# Side-chain substitutions in a minibinder against an Erysipelotrichaceae PRD domain-containing protein

Target, a PRD domain-containing protein from Erysipelotrichaceae: MIQTPQHLNQQQLAQLEATNQEIALAGHQLRAKDIRYLCKRQKQSCHQFSLVDINHQIVYTIATTLASSPYIRQDDFVERIADFMHAYYATRQYIKATLYDEQLVALLYQHYLANFGEIHSEMVYACIQQVRAK

Starting minibinder: MSKVKEVIKKILSVALEKAKDSSPDQIKEIEGILEKIGKDLEEQVKGKENLSEKEIFKIFLKDREIRKFLRELAKILGNPDDFPEALIKVLLKN

However plausible, the structures and binding effects described here were computed, not measured.

## 1. L61Q and L87P

The first candidate combined L61Q and L87P. Binder Leu61, in helix 3, had rested against target Pro70 and Tyr71, and binder Leu87, in helix 5, against target Phe116. Once both were introduced, the binder was predicted to bind more weakly, and the starting sequence remained the working design. No reliable complex emerged. Glutamine's polarity or proline's tendency to break helices could each have been responsible.

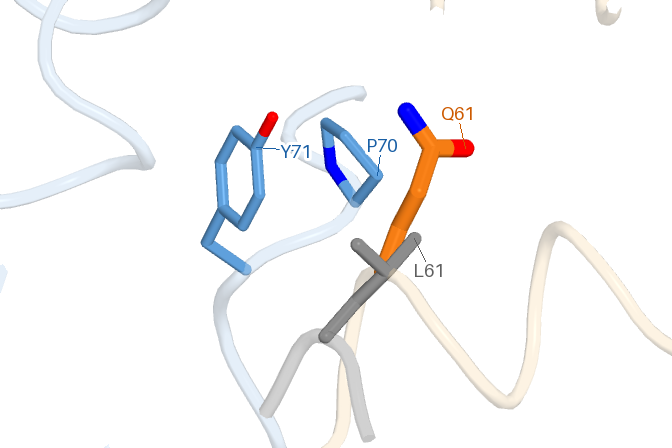
L61Q beside target Pro70 and Tyr71, with the old side chain gray, the new one orange and target residues blue. Dashes in these pictures mark polar contacts in a single prediction; the text follows the consensus of the predictions, so the two can differ.

## 2. L87V

L87V shortened the binder leucine that touched target Phe116. The computed verdict was neutral for binding, and the substitution was not kept. Valine still reached the ring, suggesting that a smaller hydrophobic side chain sufficed here.

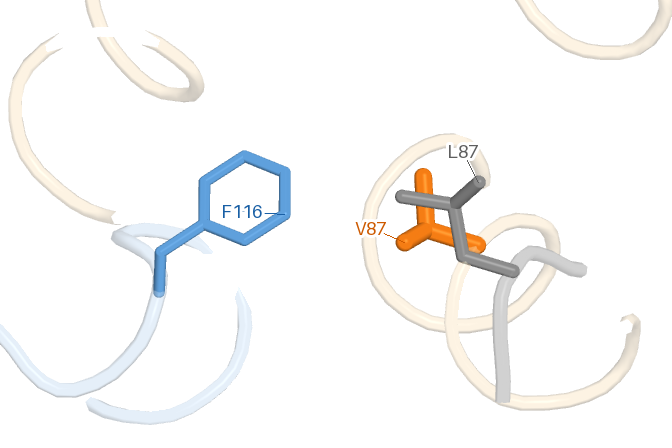
L87V beside target Phe116.

## 3. K3F and P84A

K3F replaced a binder loop lysine without lasting target contacts, and P84A a helix 5 proline lying against target Ala114 and Phe116. When the pair was modeled, the complex was stabilized, and this candidate became the working design. Binder Ala84 kept the proline's partners and Phe3 stayed off the interface, while Leu87 lost its contact with target Phe116. Alanine may have favored the helix while preserving a close fit, although neither substitution was tested alone.

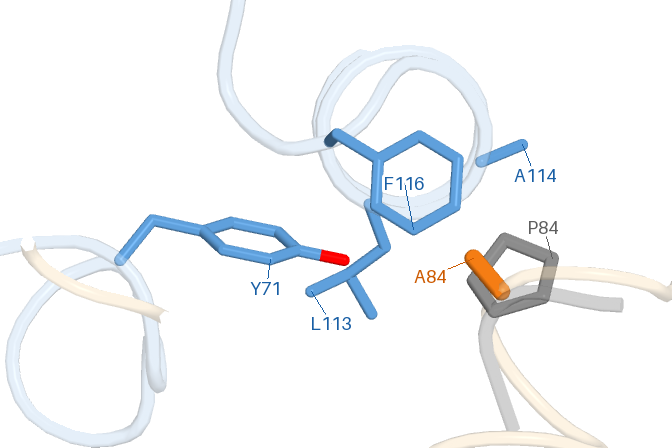
P84A with target Tyr71, Leu113, Ala114 and Phe116.

## 4. R67D

R67D reversed a charge in binder helix 4, where Arg67 had lain against target Tyr71 and Phe116 and hydrogen-bonded to their backbone. Introducing it brought a steep decline in predicted binding, and it was discarded. The binder could no longer be placed with confidence. Short and negatively charged, aspartate probably could neither cover the aromatic rings nor donate hydrogen bonds to backbone carbonyls.

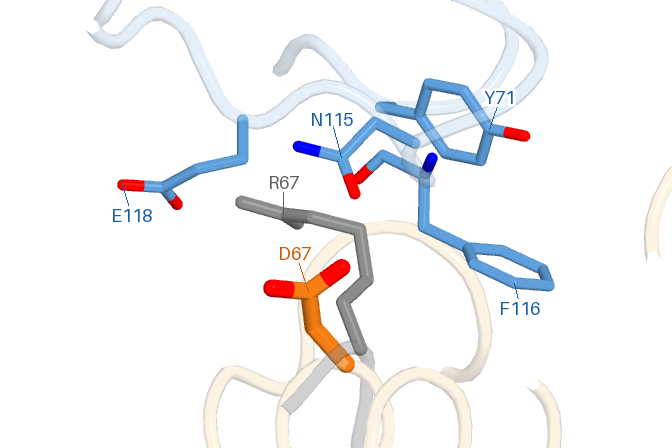
R67D, overlaid on the earlier design's pose, with target Tyr71, Asn115, Phe116 and Glu118.

## 5. R71Y and A84L

R71Y replaced a binder helix 4 arginine that touched target Asn115, Phe116 and Glu118, forming a salt bridge with the last. A84L enlarged the binder residue facing target Ala114 and Phe116. The combination was likely a major setback, by prediction, and was dropped. Its binding mode was unresolved. Tyrosine could not supply the positive charge, and leucine may have crowded a site that had accommodated proline and alanine.

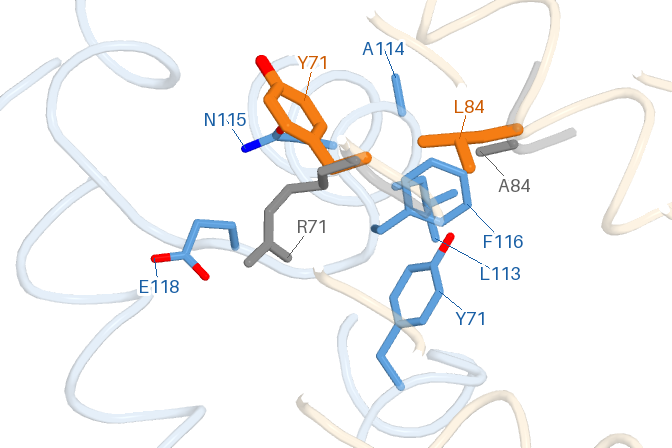
R71Y and A84L, overlaid on the earlier pose, with target Tyr71, Leu113, Ala114, Asn115, Phe116 and Glu118.

## 6. L70E and R71L

L70E altered a binder helix 4 leucine in contact with target Phe116, while R71L removed the arginine paired with target Glu118. With these in place, the binder was expected to bind far more weakly, so the working design stood. No dependable arrangement was found. A carboxylate against a phenyl ring and the loss of the salt bridge were both plausible costs.

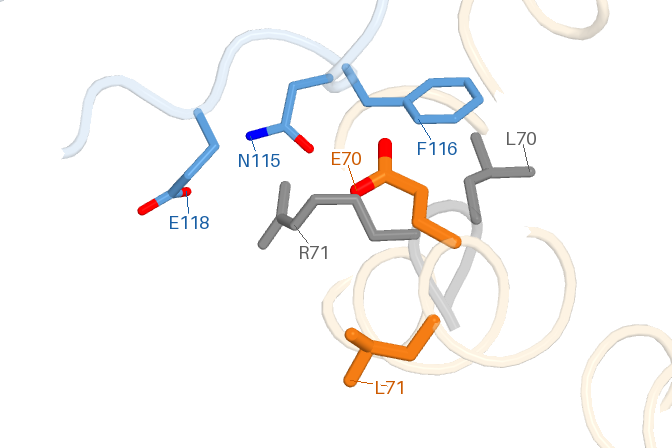
L70E and R71L, overlaid on the earlier pose, with target Asn115, Phe116 and Glu118.

## 7. R67L and R71L

R67L and R71L replaced the binder arginines that had engaged, respectively, the backbone of target Tyr71 and Phe116 and the carboxylate of target Glu118. The double substitution was computed to be strongly destabilizing for binding and was rejected. The chains found no convincing fit. Leucine could offer nonpolar surface but no side-chain hydrogen bonds or charge, so removing these polar interactions together may have been too costly.

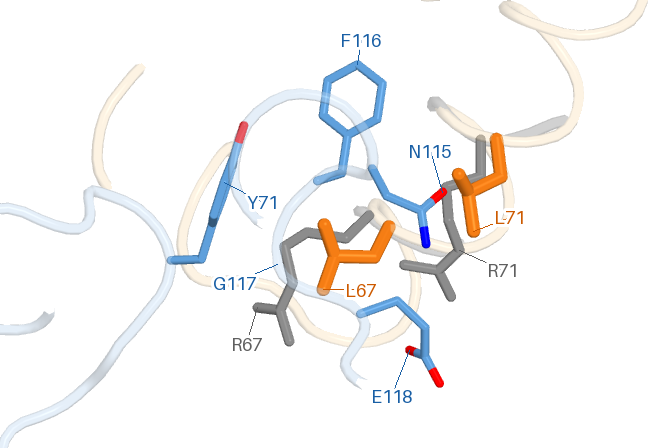
R67L and R71L, overlaid on the earlier pose, with target Tyr71, Asn115, Phe116, Gly117 and Glu118.

## 8. R67E and A74V

R67E placed an acid where binder Arg67 had met target Tyr71 and Phe116, and A74V enlarged a helix 4 alanine that only grazed target Phe116. When they were modeled, the complex was severely destabilized, and neither was retained. The binder's placement was uncertain. The result echoed R67D, suggesting that negative charge suited binder position 67 poorly, though valine may also have contributed.

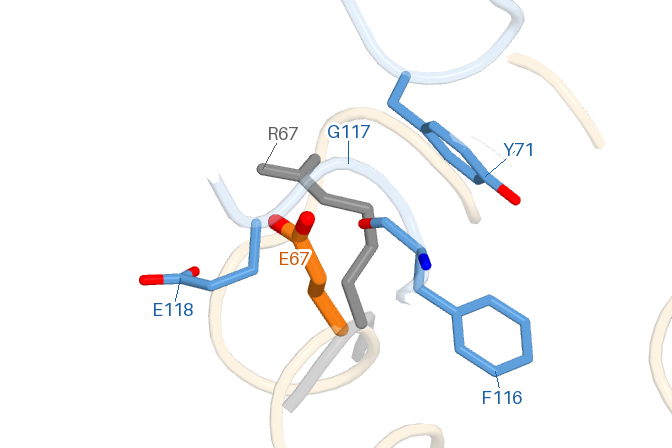
R67E, overlaid on the earlier pose, with target Tyr71, Phe116, Gly117 and Glu118.

## 9. R71F and A74E

R71F exchanged the binder's salt-bridge partner for target Glu118 for an aromatic residue, and A74E added an acid at the fringe of target Phe116. Introducing them produced a sharp fall in predicted binding, leaving the working design unchanged. No trustworthy complex was obtained. Together they made helix 4 more negative, which probably disfavored its approach to target Glu118.

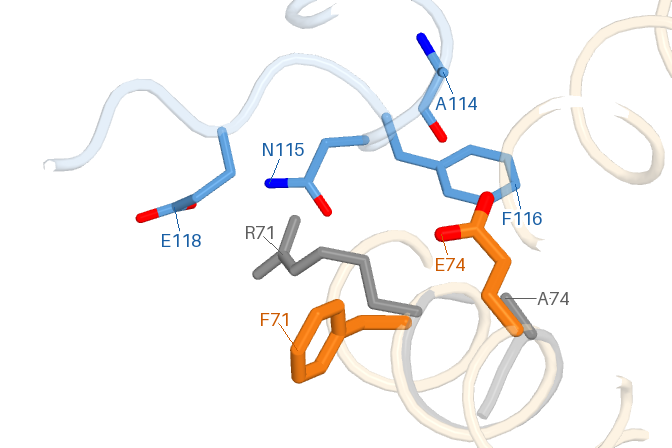
R71F and A74E, overlaid on the earlier pose, with target Ala114, Asn115, Phe116 and Glu118.

## 10. R71V and D81A

R71V shortened the binder residue spanning target Asn115, Phe116 and Glu118. D81A trimmed a binder loop aspartate that just brushed target Ala114. The prediction marked this as a probable large setback, and it was set aside. Docking was again inconclusive. Every candidate lacking binder Arg71 had fared badly, consistent with a need for its salt bridge, but each had carried a second substitution.

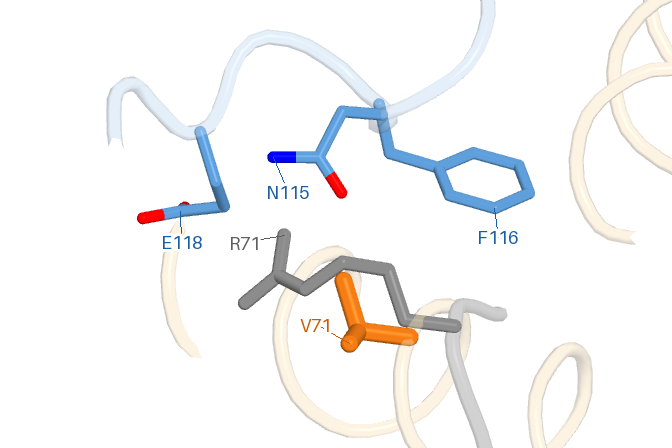
R71V with target Asn115, Phe116 and Glu118.

## 11. K62W

K62W replaced a binder helix 3 lysine that lay along target Ile72 and Arg73. Once tryptophan was introduced, the binder became much weaker in the prediction, and lysine was kept. The new contacts could not be established. A rigid indole may have been too bulky for a stretch of target loop that a flexible lysine could follow.

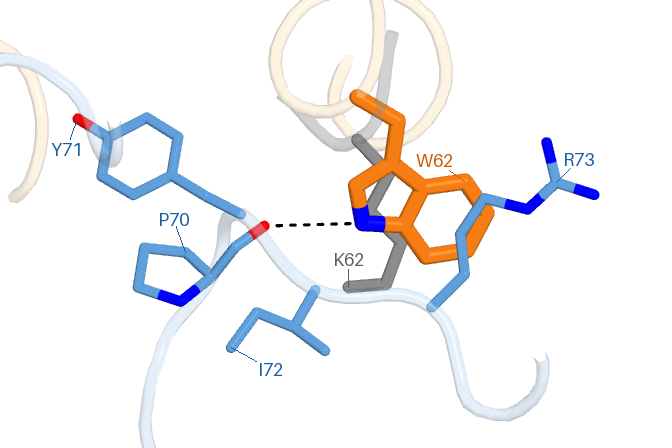
K62W with target Pro70, Tyr71, Ile72 and Arg73.

## 12. L70K and D81E

L70K put a charge in place of the binder leucine touching target Phe116, and D81E lengthened the aspartate at the margin of target Ala114. The computed effect was highly destabilizing for binding, and the pair was not adopted. No well-defined complex resulted. Both charges had now fared poorly at binder position 70, hinting at a hydrophobic requirement, although neither had been examined alone.

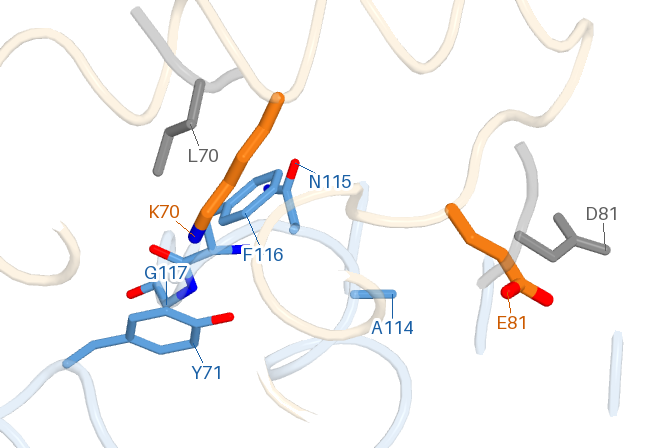
L70K and D81E, overlaid on the earlier pose, with target Tyr71, Ala114, Asn115, Phe116 and Gly117.

## 13. K39E and A74K

K39E reversed a charge in binder helix 2, which had no persistent target contact at that position, and A74K extended the alanine skimming target Phe116. When these were modeled, the complex gained stability, and the candidate became the working design. Binder Lys74 hydrogen-bonded to the backbone of target Ala114, and binder Leu87 regained its contact with target Phe116. Lysine's reach and amino group plausibly suited a carbonyl at the end of the target helix, but an indirect contribution from binder Glu39, still off the interface, could not be excluded.

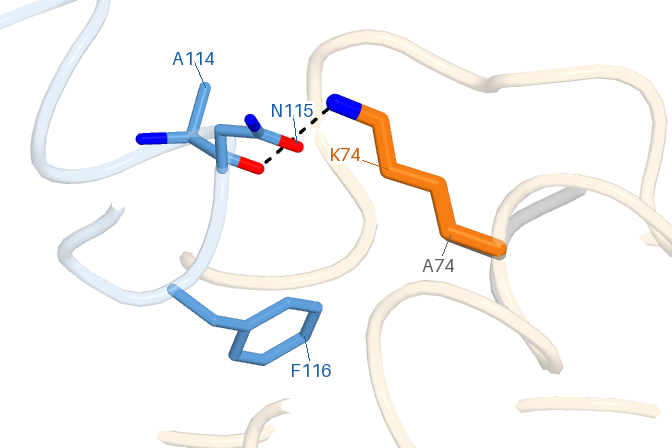
A74K with target Ala114, Asn115 and Phe116.

## 14. I88L and L92A

I88L and L92A both lay in binder helix 5, where Ile88 lightly touched target Pro70 and Tyr71 and Leu92 had no regular partner. Introducing them gave no appreciable shift in predicted binding, so they were not carried forward. Binder Leu88 settled against target Pro70, binder Lys74 gained contact with target Phe116, and Ala92 remained uninvolved. The added packing apparently mattered little, or was offset by shortening the leucine.

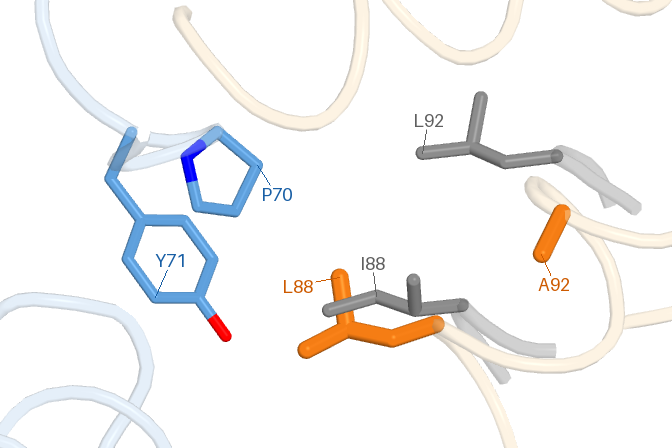
I88L and L92A, with target Pro70 and Tyr71.

## 15. R67L

R67L was next made alone. Binder Arg67 had packed against and hydrogen-bonded to target Tyr71 and Phe116, while sitting near the like charge of target Arg80. The substitution was predicted to be a serious setback and was not kept. No credible binding mode remained. In this background, relief from charge repulsion seemingly did not compensate for losing the bonds to the target backbone.

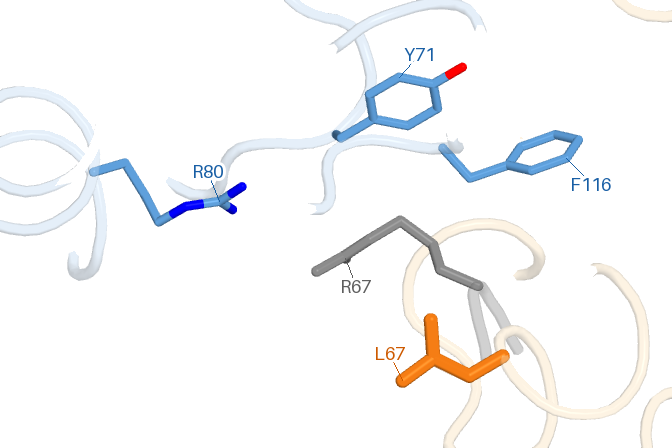
R67L, overlaid on the earlier pose, with target Tyr71, Arg80 and Phe116.

## 16. D81V

D81V made hydrophobic a binder loop residue that had only marginal contact with target Ala114. Once it was introduced, predicted binding became far weaker, and aspartate was retained. The complex could not be modeled reliably. So slight a contact did not explain the loss; aspartate may instead have shaped the loop preceding helix 5, which would also fit the poor candidates containing D81A and D81E.

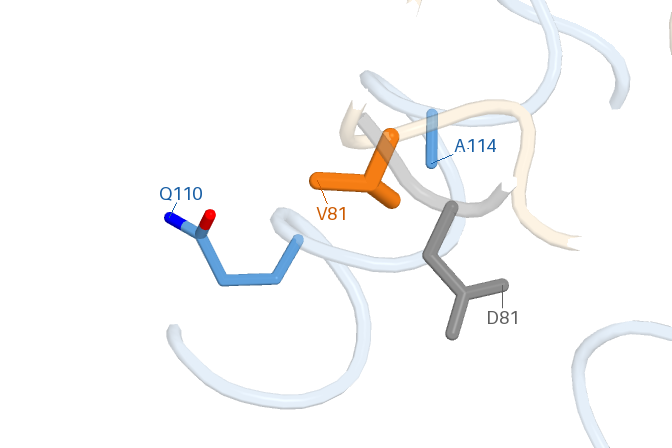
D81V, overlaid on the earlier pose, with target Gln110 and Ala114.

## 17. F60A

F60A removed a large aromatic side chain from binder helix 3, at a position without sustained target contact. The computed verdict was stabilizing for binding, and this became the working design. Binder Ala60 was equally uninvolved, so contacts did not account for the gain. The smaller residue may have let the helices settle differently, adjusting neighboring binder Leu61 and Lys62.

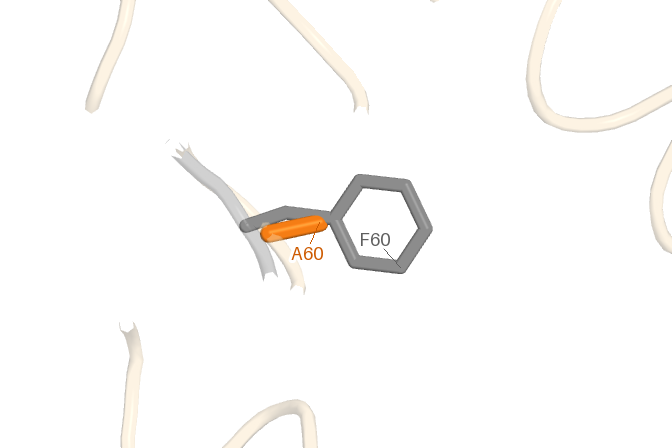
F60A, with no target residue near enough to be drawn.

## 18. R67L and I76A

R67L again removed the binder arginine bonded to the backbone of target Tyr71 and Phe116, now alongside I76A at a helix 4 position with no steady partner. When the pair was modeled, the complex was essentially unaffected, and the working design was retained. Binder Leu67 packed against both aromatic residues, while Ala76 stayed off the interface. New hydrogen bonds, from binder Lys62 to the backbone of target Pro70 and from binder Arg71 to that of target Phe116, may have compensated. Binder Arg67 was thus replaceable in this setting, though whether F60A, I76A or both allowed this was unresolved.

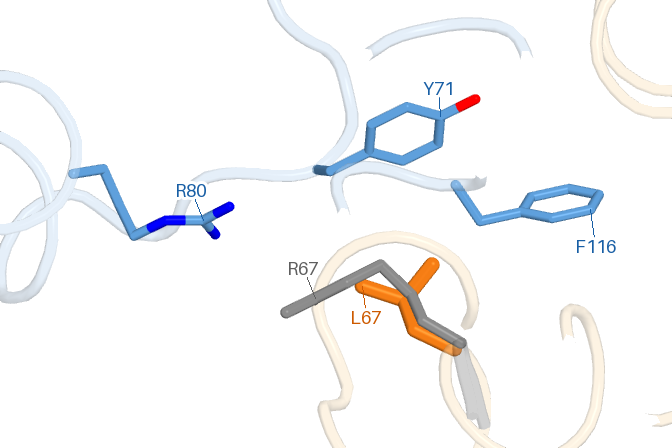
R67L with target Tyr71, Arg80 and Phe116.

## The resulting design and the target's preferences

The best design was candidate 17, carrying K3F, K39E, F60A, A74K and P84A. It was predicted to bind far better than the starting design, through a confidently modeled interface.

Final sequence: MSFVKEVIKKILSVALEKAKDSSPDQIKEIEGILEKIGEDLEEQVKGKENLSEKEIFKIALKDREIRKFLRELKKILGNPDDFAEALIKVLLKN

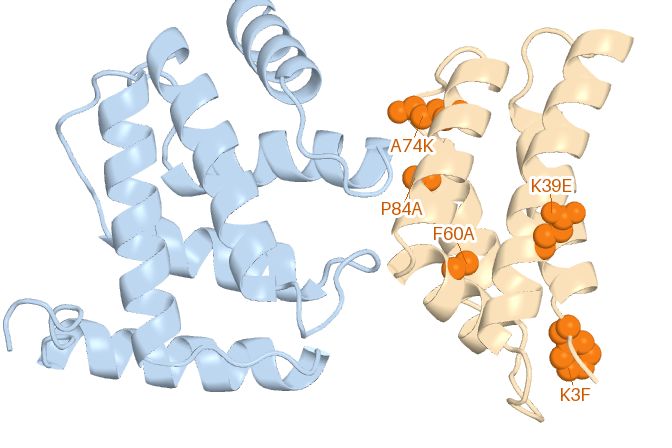
The final complex, with the target pale blue, the binder pale orange and side chains that differ from the start as orange spheres.

The predictions favored enclosing target Phe116 with nonpolar binder surface: Leu70, Phe83, a compact Ala84, and leucine or valine at position 87. Along the target loop from Pro70 to Ile72, they favored a hydrophobic Leu61 and a flexible Lys62, which finally hydrogen-bonded to the backbone of target Ile72.

Long, basic side chains on binder helix 4 supplied the other polar contacts while also packing against target Phe116. Binder Arg71 paired with target Glu118, and binder Lys74 bonded to target Asn115 and the backbone of target Ala114. Binder Arg67, which engaged the backbone of target Tyr71 and Phe116, was the safer choice at its position, leucine being tolerated only alongside F60A and I76A.

Single substitutions argued against aspartate at binder position 67, tryptophan at 62 and valine at 81. Paired substitutions argued less directly against replacing binder Arg71, placing charge at 70, bulk at 84 or proline at 87. The predictions also favored alanine over phenylalanine at binder position 60, indicating that residues outside the interface could matter as well.